Fitting a minibinder to an endonuclease

A surface that mixes aromatic rings with lysines and arginines poses a chemical problem: a binder must cover the greasy parts without burying charges unpaired. This site belongs to an endonuclease, or possibly one domain of it, from the Bacteroidota/Chlorobiota group.

The target: MAAYTYIVTNPGRKVLYVGVTNDLRRRIVEHYLERGSQKSFAGRYYCFNLIWYDSFPSMHEAIQAEKRIKGKKRKWKEDLVSQINPSWNFLNKEVLGEWPPNKTQPPKSS

The starting binder, three helices in 71 residues: DLENLPEEERIELFDQALGRLIEELGGPERISDADDAHKALKREYDADPDGFRRRMRRLMRRFYRERLAAQ

Predicted complex (target, then binder):
């Protein structure tokens, strides 16, 4: 069973969120569905755009990768992303096959 | 006004406002370090969540007005 370490960002690529999961497709959809929610950092800042990920044989290895990446400064993270995604494209459609999920209109918020 | 805009447009304005806020909190040197921006954003929000949201909405309205004026 594969595990993943990933980076999502806001549309302007100003905030980087590093995560780990055993189901990358489900987790990215969860980030999107949480958009605008004040209950999580990624939701609050609209971090649902996938720009980097890697797979590992175990959750332990993925967690170790997550810890290493989180401990680096922004420039290091930027270089990591640019090695495999030099244009910083949002990879959501490529990974999930359809993006955004089957939602045609967001609910109104106050 | 902002509440009547399509979600994509509101997210664009929020994103623009967020960039300005990060600049105001740390300047150019801190903007280049995601850990510094993360800490600064967390500190500002935790200190006054309602005030943080009002500040963001004010910035969003300012950028929206500037966009309209430039057309």
């Amino acid at each position: 069973m594969a595990a993943y370490t990933y980076i999502v960002t806001n549309p302007g690529r100003k905030v980087l969120y590093v995560g780990v999961t055993n189901d990358l497709r489900r987790r990215i959809v969860e980030h999107y569905l949480e958009r605008g929610s004040q209950k999580s950092f990624a939701g609050r800042y609209y971090c649902f755009n996938l720009i980097w990920y890697d797979s590992f044989p175990s959750m332990h290895e993925a967690i170790q990768a997550e810890k290493r990446i989180k401990g680096k400064k922004r420039k290091w993270k930027e270089d990591l992303v640019s090695q495999i995604n030099p244009s910083w494209n949002f990879l959501n459609k490529e990974v999930l096959g359809e993006w955004p999920p089957n939602k045609t209109q967001p609910p109104k918020s106050s | 006004d902002l509440e009547n805009l399509p979600e994509e447009e509101r997210i664009e304005l929020f994103d623009q406002a967020l960039g300005r806020l990060i600049e105001e909190l740390g300047g150019p040197e801190r903007i280049s370090d995601a850990d510094d921006a993360h800490k600064a954003l967390k500190r500002e929000y935790d200190a006054d969540p309602d005030g943080f949201r009002r500040r963001m909405r004010r910035l969003m309205r300012r950028f929206y007005r500037e966009r309209l004026a430039a057309q």

All structures and effects on binding here are computed, not measured. Each variant edits the binder's best sequence so far, called the working design, and is compared with it.

The predicted grip of E7T+I11M+R53Y on the target loosens sharply. The edits remove a first-helix salt bridge to target R35, alter the side chain against target Y46 and replace a third-helix arginine touching target Q38. No reliable complex emerges to show which matters.

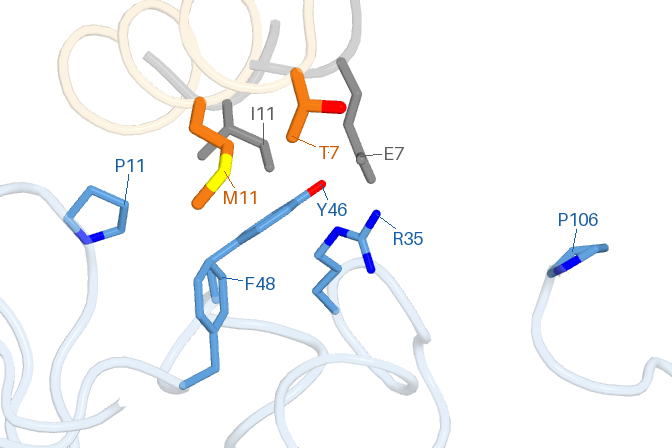
I11M and E7T near target R35 and Y46, with old side chains gray, new ones orange and target residues blue. Throughout, dashed lines are the polar contacts of just the one model drawn; the text counts only contacts that most of the models share.

I11S+R53Y seems, by prediction, to bind far less strongly than the working design. Its placement is uncertain, but small, polar serine would cover target Y46 less well than isoleucine. The repeated R53Y is equally suspect.

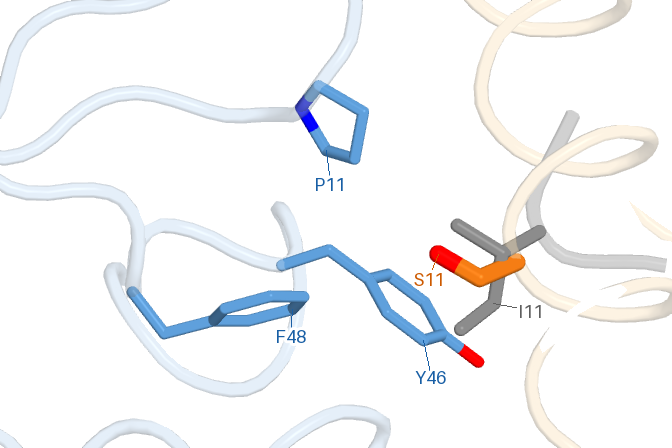
I11S near target P11, Y46 and F48.

Should I11E+F14L+S32A be adopted, the predicted hold will be much weaker, with no settled pose. Binder S32 only grazes the target. The other edits put a charge beside target Y46 and remove a ring lying against target Y45 and Y46, both plausible costs.

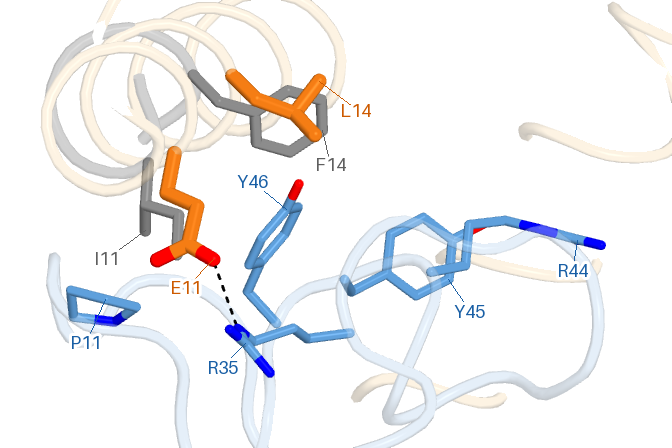
I11E and F14L near target Y45 and Y46.

With E7P+R10I+D15E+L18R, the modelled grip slackens greatly and the binder's position becomes unclear. Proline forfeits the bridge to target R35, glutamate lengthens a side chain hydrogen-bonded to target N10 and G12, and arginine brings charge to target Y45. Binder R10 has no lasting contact to lose.

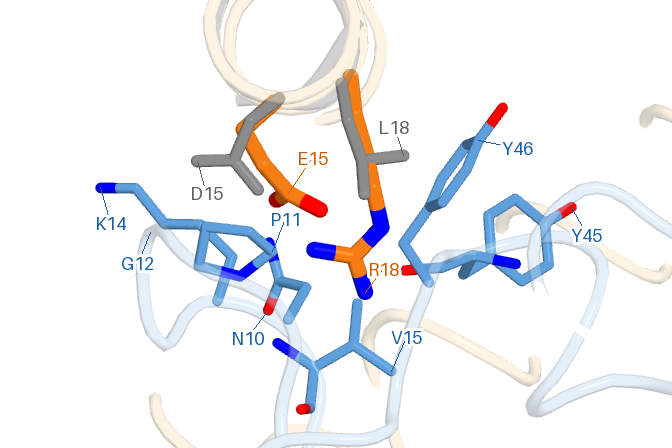
D15E and L18R, overlaid on the earlier pose, near target N10, G12 and Y45.

F14Y+A69L appears to bind less strongly in the model. Tyrosine keeps the contacts with target Y45 and Y46 and adds a hydrogen bond to the backbone of target R44, while binder position 69 stays off the interface. The contacts do not explain the decline, and an extra hydrogen bond guarantees nothing.

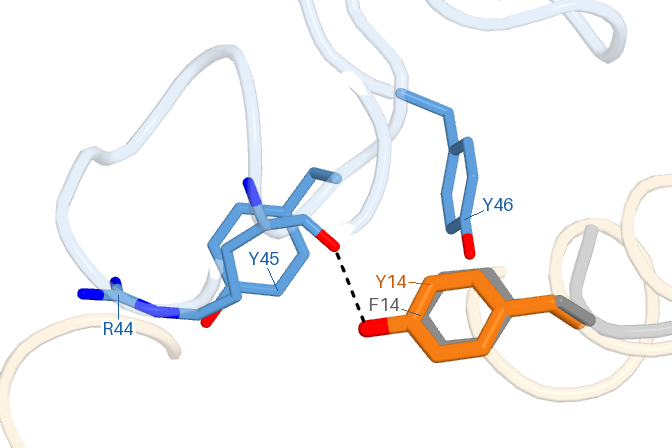
F14Y beside target R44, Y45 and Y46.

Adopting P6S+E7D+I11V+E66R is expected to weaken the hold. Aspartate still pairs with target R35 but no longer lies against it, and valine still meets target Y46. The shorter side chains may cover less surface, although the two noncontacting edits could also contribute.

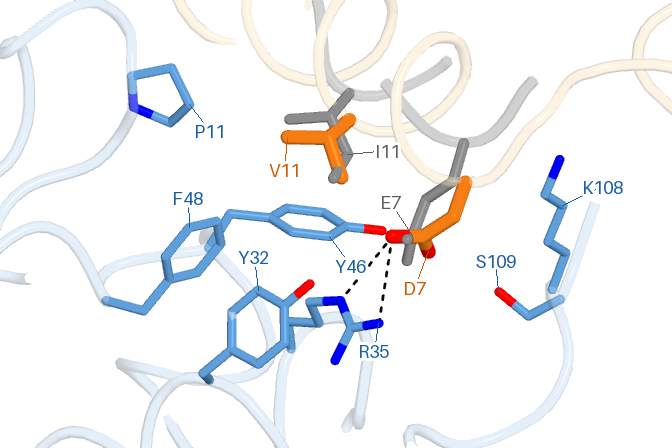
E7D and I11V near target R35 and Y46.

The computed grip of I11L+D15L+G19Y loosens severely, leaving no trustworthy pose. Leucine cannot make binder D15's hydrogen bonds, and tyrosine adds bulk where glycine brushes target K14. Either might outweigh the modest reshaping against target Y46.

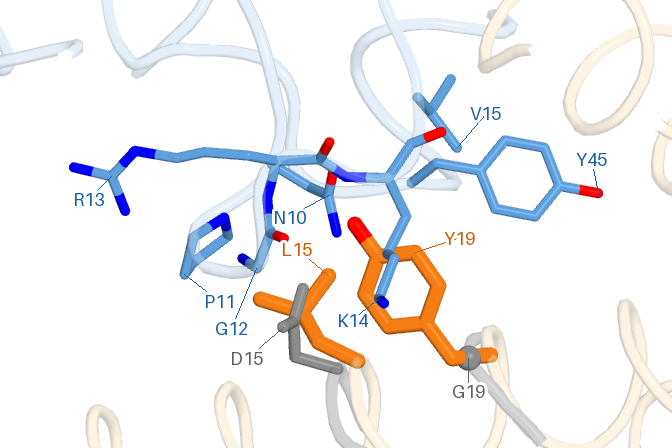
G19Y and D15L, overlaid on the earlier pose, near target N10, G12 and K14.

E7Y+F14Y+A34M looks to be a far weaker binder in prediction, with no dependable placement. Besides repeating F14Y, it gives up the charge facing target R35 and enlarges a second-helix alanine against target L16 and R74, where room may be scarce.

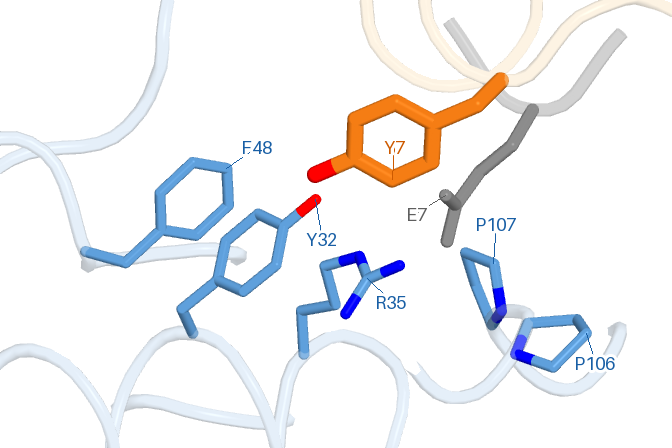
E7Y near target Y32, R35 and F48.

If I11T+Y45F+F52A is taken up, the target is predicted to be held much more weakly. Threonine adds polarity beside target Y46, binder Y45 loses its hydroxyl near target R44, and alanine removes a ring touching target Y45. Without a credible complex, their effects cannot be separated.

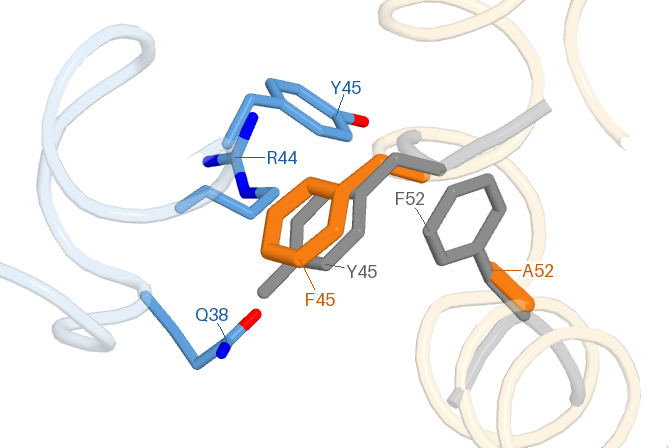
Y45F and F52A, overlaid on the earlier pose, near target R44 and Y45.

The predicted grip of P28V+A37V tightens. Neither position had a steady contact, but binder V28, in the loop after the first helix, now rests on target R74, and binder V37, in the second helix, grazes target K14, V15 and R74. Lysine and arginine have greasy stems, and covering them may outweigh binder D33's lost contact with target K73. This becomes the working design.

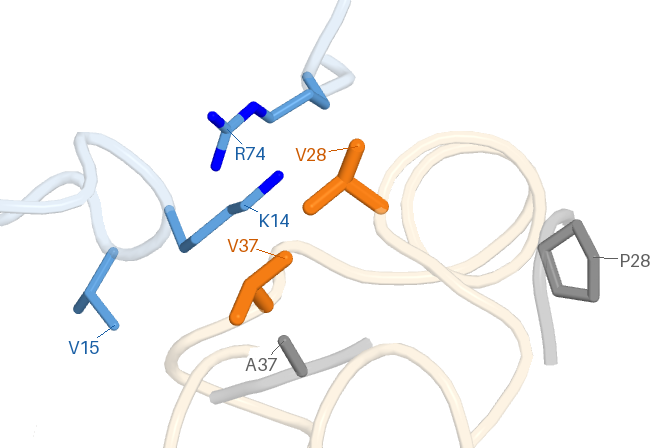
A37V and P28V near target K14, V15 and R74.

I11F+F14Y+D15E+F52L seems to bind far less strongly in the model, and its pose is unresolved. The first three edits enlarge side chains facing target Y46 and the target's N10 to G12 loop, possibly crowding them, while F52L removes a ring from target Y45.

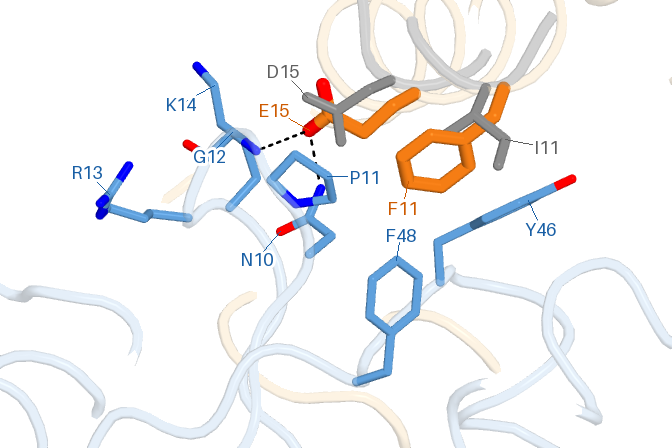
D15E and I11F near target N10, G12 and Y46.

Should D15S+D35E+L41I be adopted, the target is expected to be held more tightly. Serine keeps the hydrogen bonds to target N10 and the G12 backbone, suggesting that no charge is needed there. Binder D35 has by now no steady contact, whereas the longer glutamate reaches target F41. Isoleucine leaves that ring but stays on target Y45.

The pose also shifts. Binder S32 forms a backbone-to-backbone hydrogen bond with target L16, and binder I11 and V28 reach target P11 and K14, respectively. Binder I22, D36 and Y45 lose their links to target K14, K77 and R44. The gain may belong to this whole rearrangement, and all three edits carry forward.

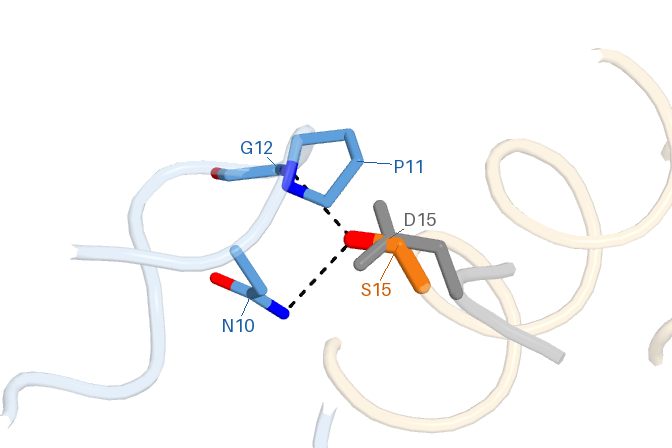
D15S beside target N10, P11 and G12.

With E29D+V37A, the computed grip loosens markedly. The shorter aspartate in the binder's loop leaves target R74, and alanine keeps target V15 but loses target Y45. The backbone bond to target L16 and binder V28's contact with target K14 also vanish. New contacts, including hydrogen bonds to target K77 and R44, apparently do not compensate.

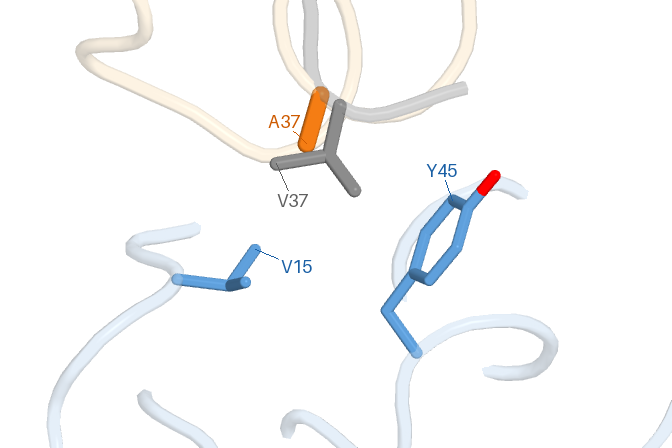
V37A near target V15 and Y45.

N4D+H38D+R62K+Y64R appears to bind more strongly in prediction. In the second helix, aspartate keeps histidine's contacts with target F41, R44 and Y45, including the hydrogen bond to that tyrosine, and adds a salt bridge to target R44. This pairing is the likeliest explanation, since the other positions make no steady contact, but it is not tested alone. All four edits join the working design.

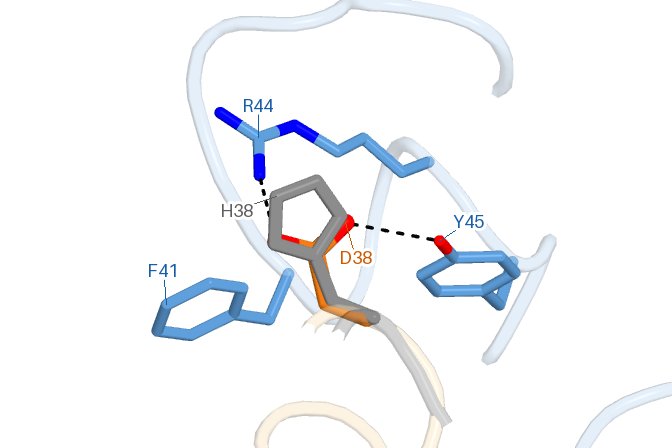
H38D beside target F41, R44 and Y45.

Taking up L18F+V28A+V37G+I41F is predicted to weaken the hold greatly, and no convincing complex forms. Two added rings may crowd target Y45, while trimming the valines would uncover target K14, R74 and V15. Glycine may also destabilize the second helix.

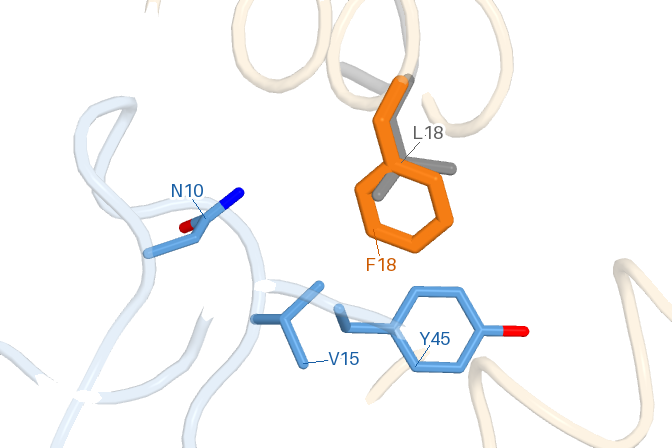
L18F near target N10, V15 and Y45.

The modelled grip of E35L+I41Y loosens considerably. The new side chains still meet target F41 and Y45, respectively, but binder V28, A34 and D38 lose their packing against target K14, F41 and R44. Perhaps the bulky tyrosine pushes its neighbours away, although the lost charge could matter too.

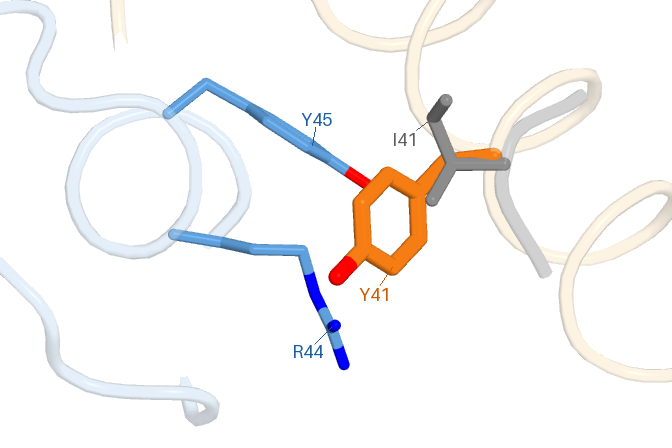
I41Y near target R44 and Y45.

E7Q+S32N+D33Y+I41S seems, as computed, to bind far less strongly. Salt bridges from binder E7 to target R35 and binder D33 to target K77 become neutral hydrogen bonds. Asparagine keeps the backbone bond but loses the hydrogen bond to target R74, and serine abandons target Y45. The new tyrosine spreads across target L16, V18, K70 and K77, apparently without repaying those losses.

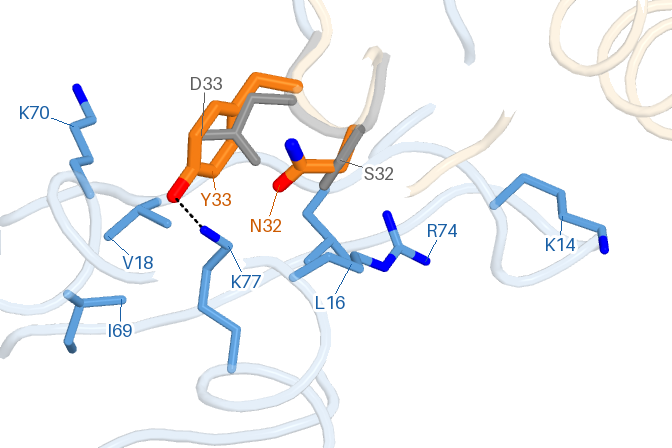
D33Y and S32N near target L16, K70, R74 and K77.

The best design overall combines P28V+A37V, D15S+D35E+L41I and N4D+H38D+R62K+Y64R. Its interface is modelled with confidence, and it is predicted to bind far more strongly than the start.

Its sequence: DLEDLPEEERIELFSQALGRLIEELGGVERISDAEDVDKAIKREYDADPDGFRRRMRRLMRKFRRERLAAQ

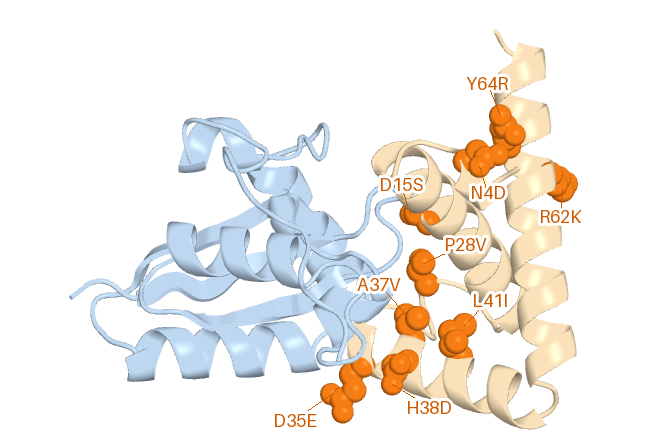
The whole final complex, with the target pale blue, the binder pale orange and side chains that differ from the start as orange spheres.

The predictions favor moderately sized hydrophobic side chains around target Y45, supplied by binder L18, V37 and I41, with binder I11 and F14 covering target Y46. They favor acids at binder positions 7, 33 and 38, opposite target R35, K77 and R44, and a small polar residue at 15 for target N10 and G12. Binder V28 covers target K14 and R74, binder E35 lies on target F41, and binder S32 and A34 bond to target L16 through their backbones.

Because the edits come in groups, these preferences remain inferences. The predictions argue against neutralizing the paired acids, shrinking the valines, replacing binder I11 or F14, and adding large rings around target Y45.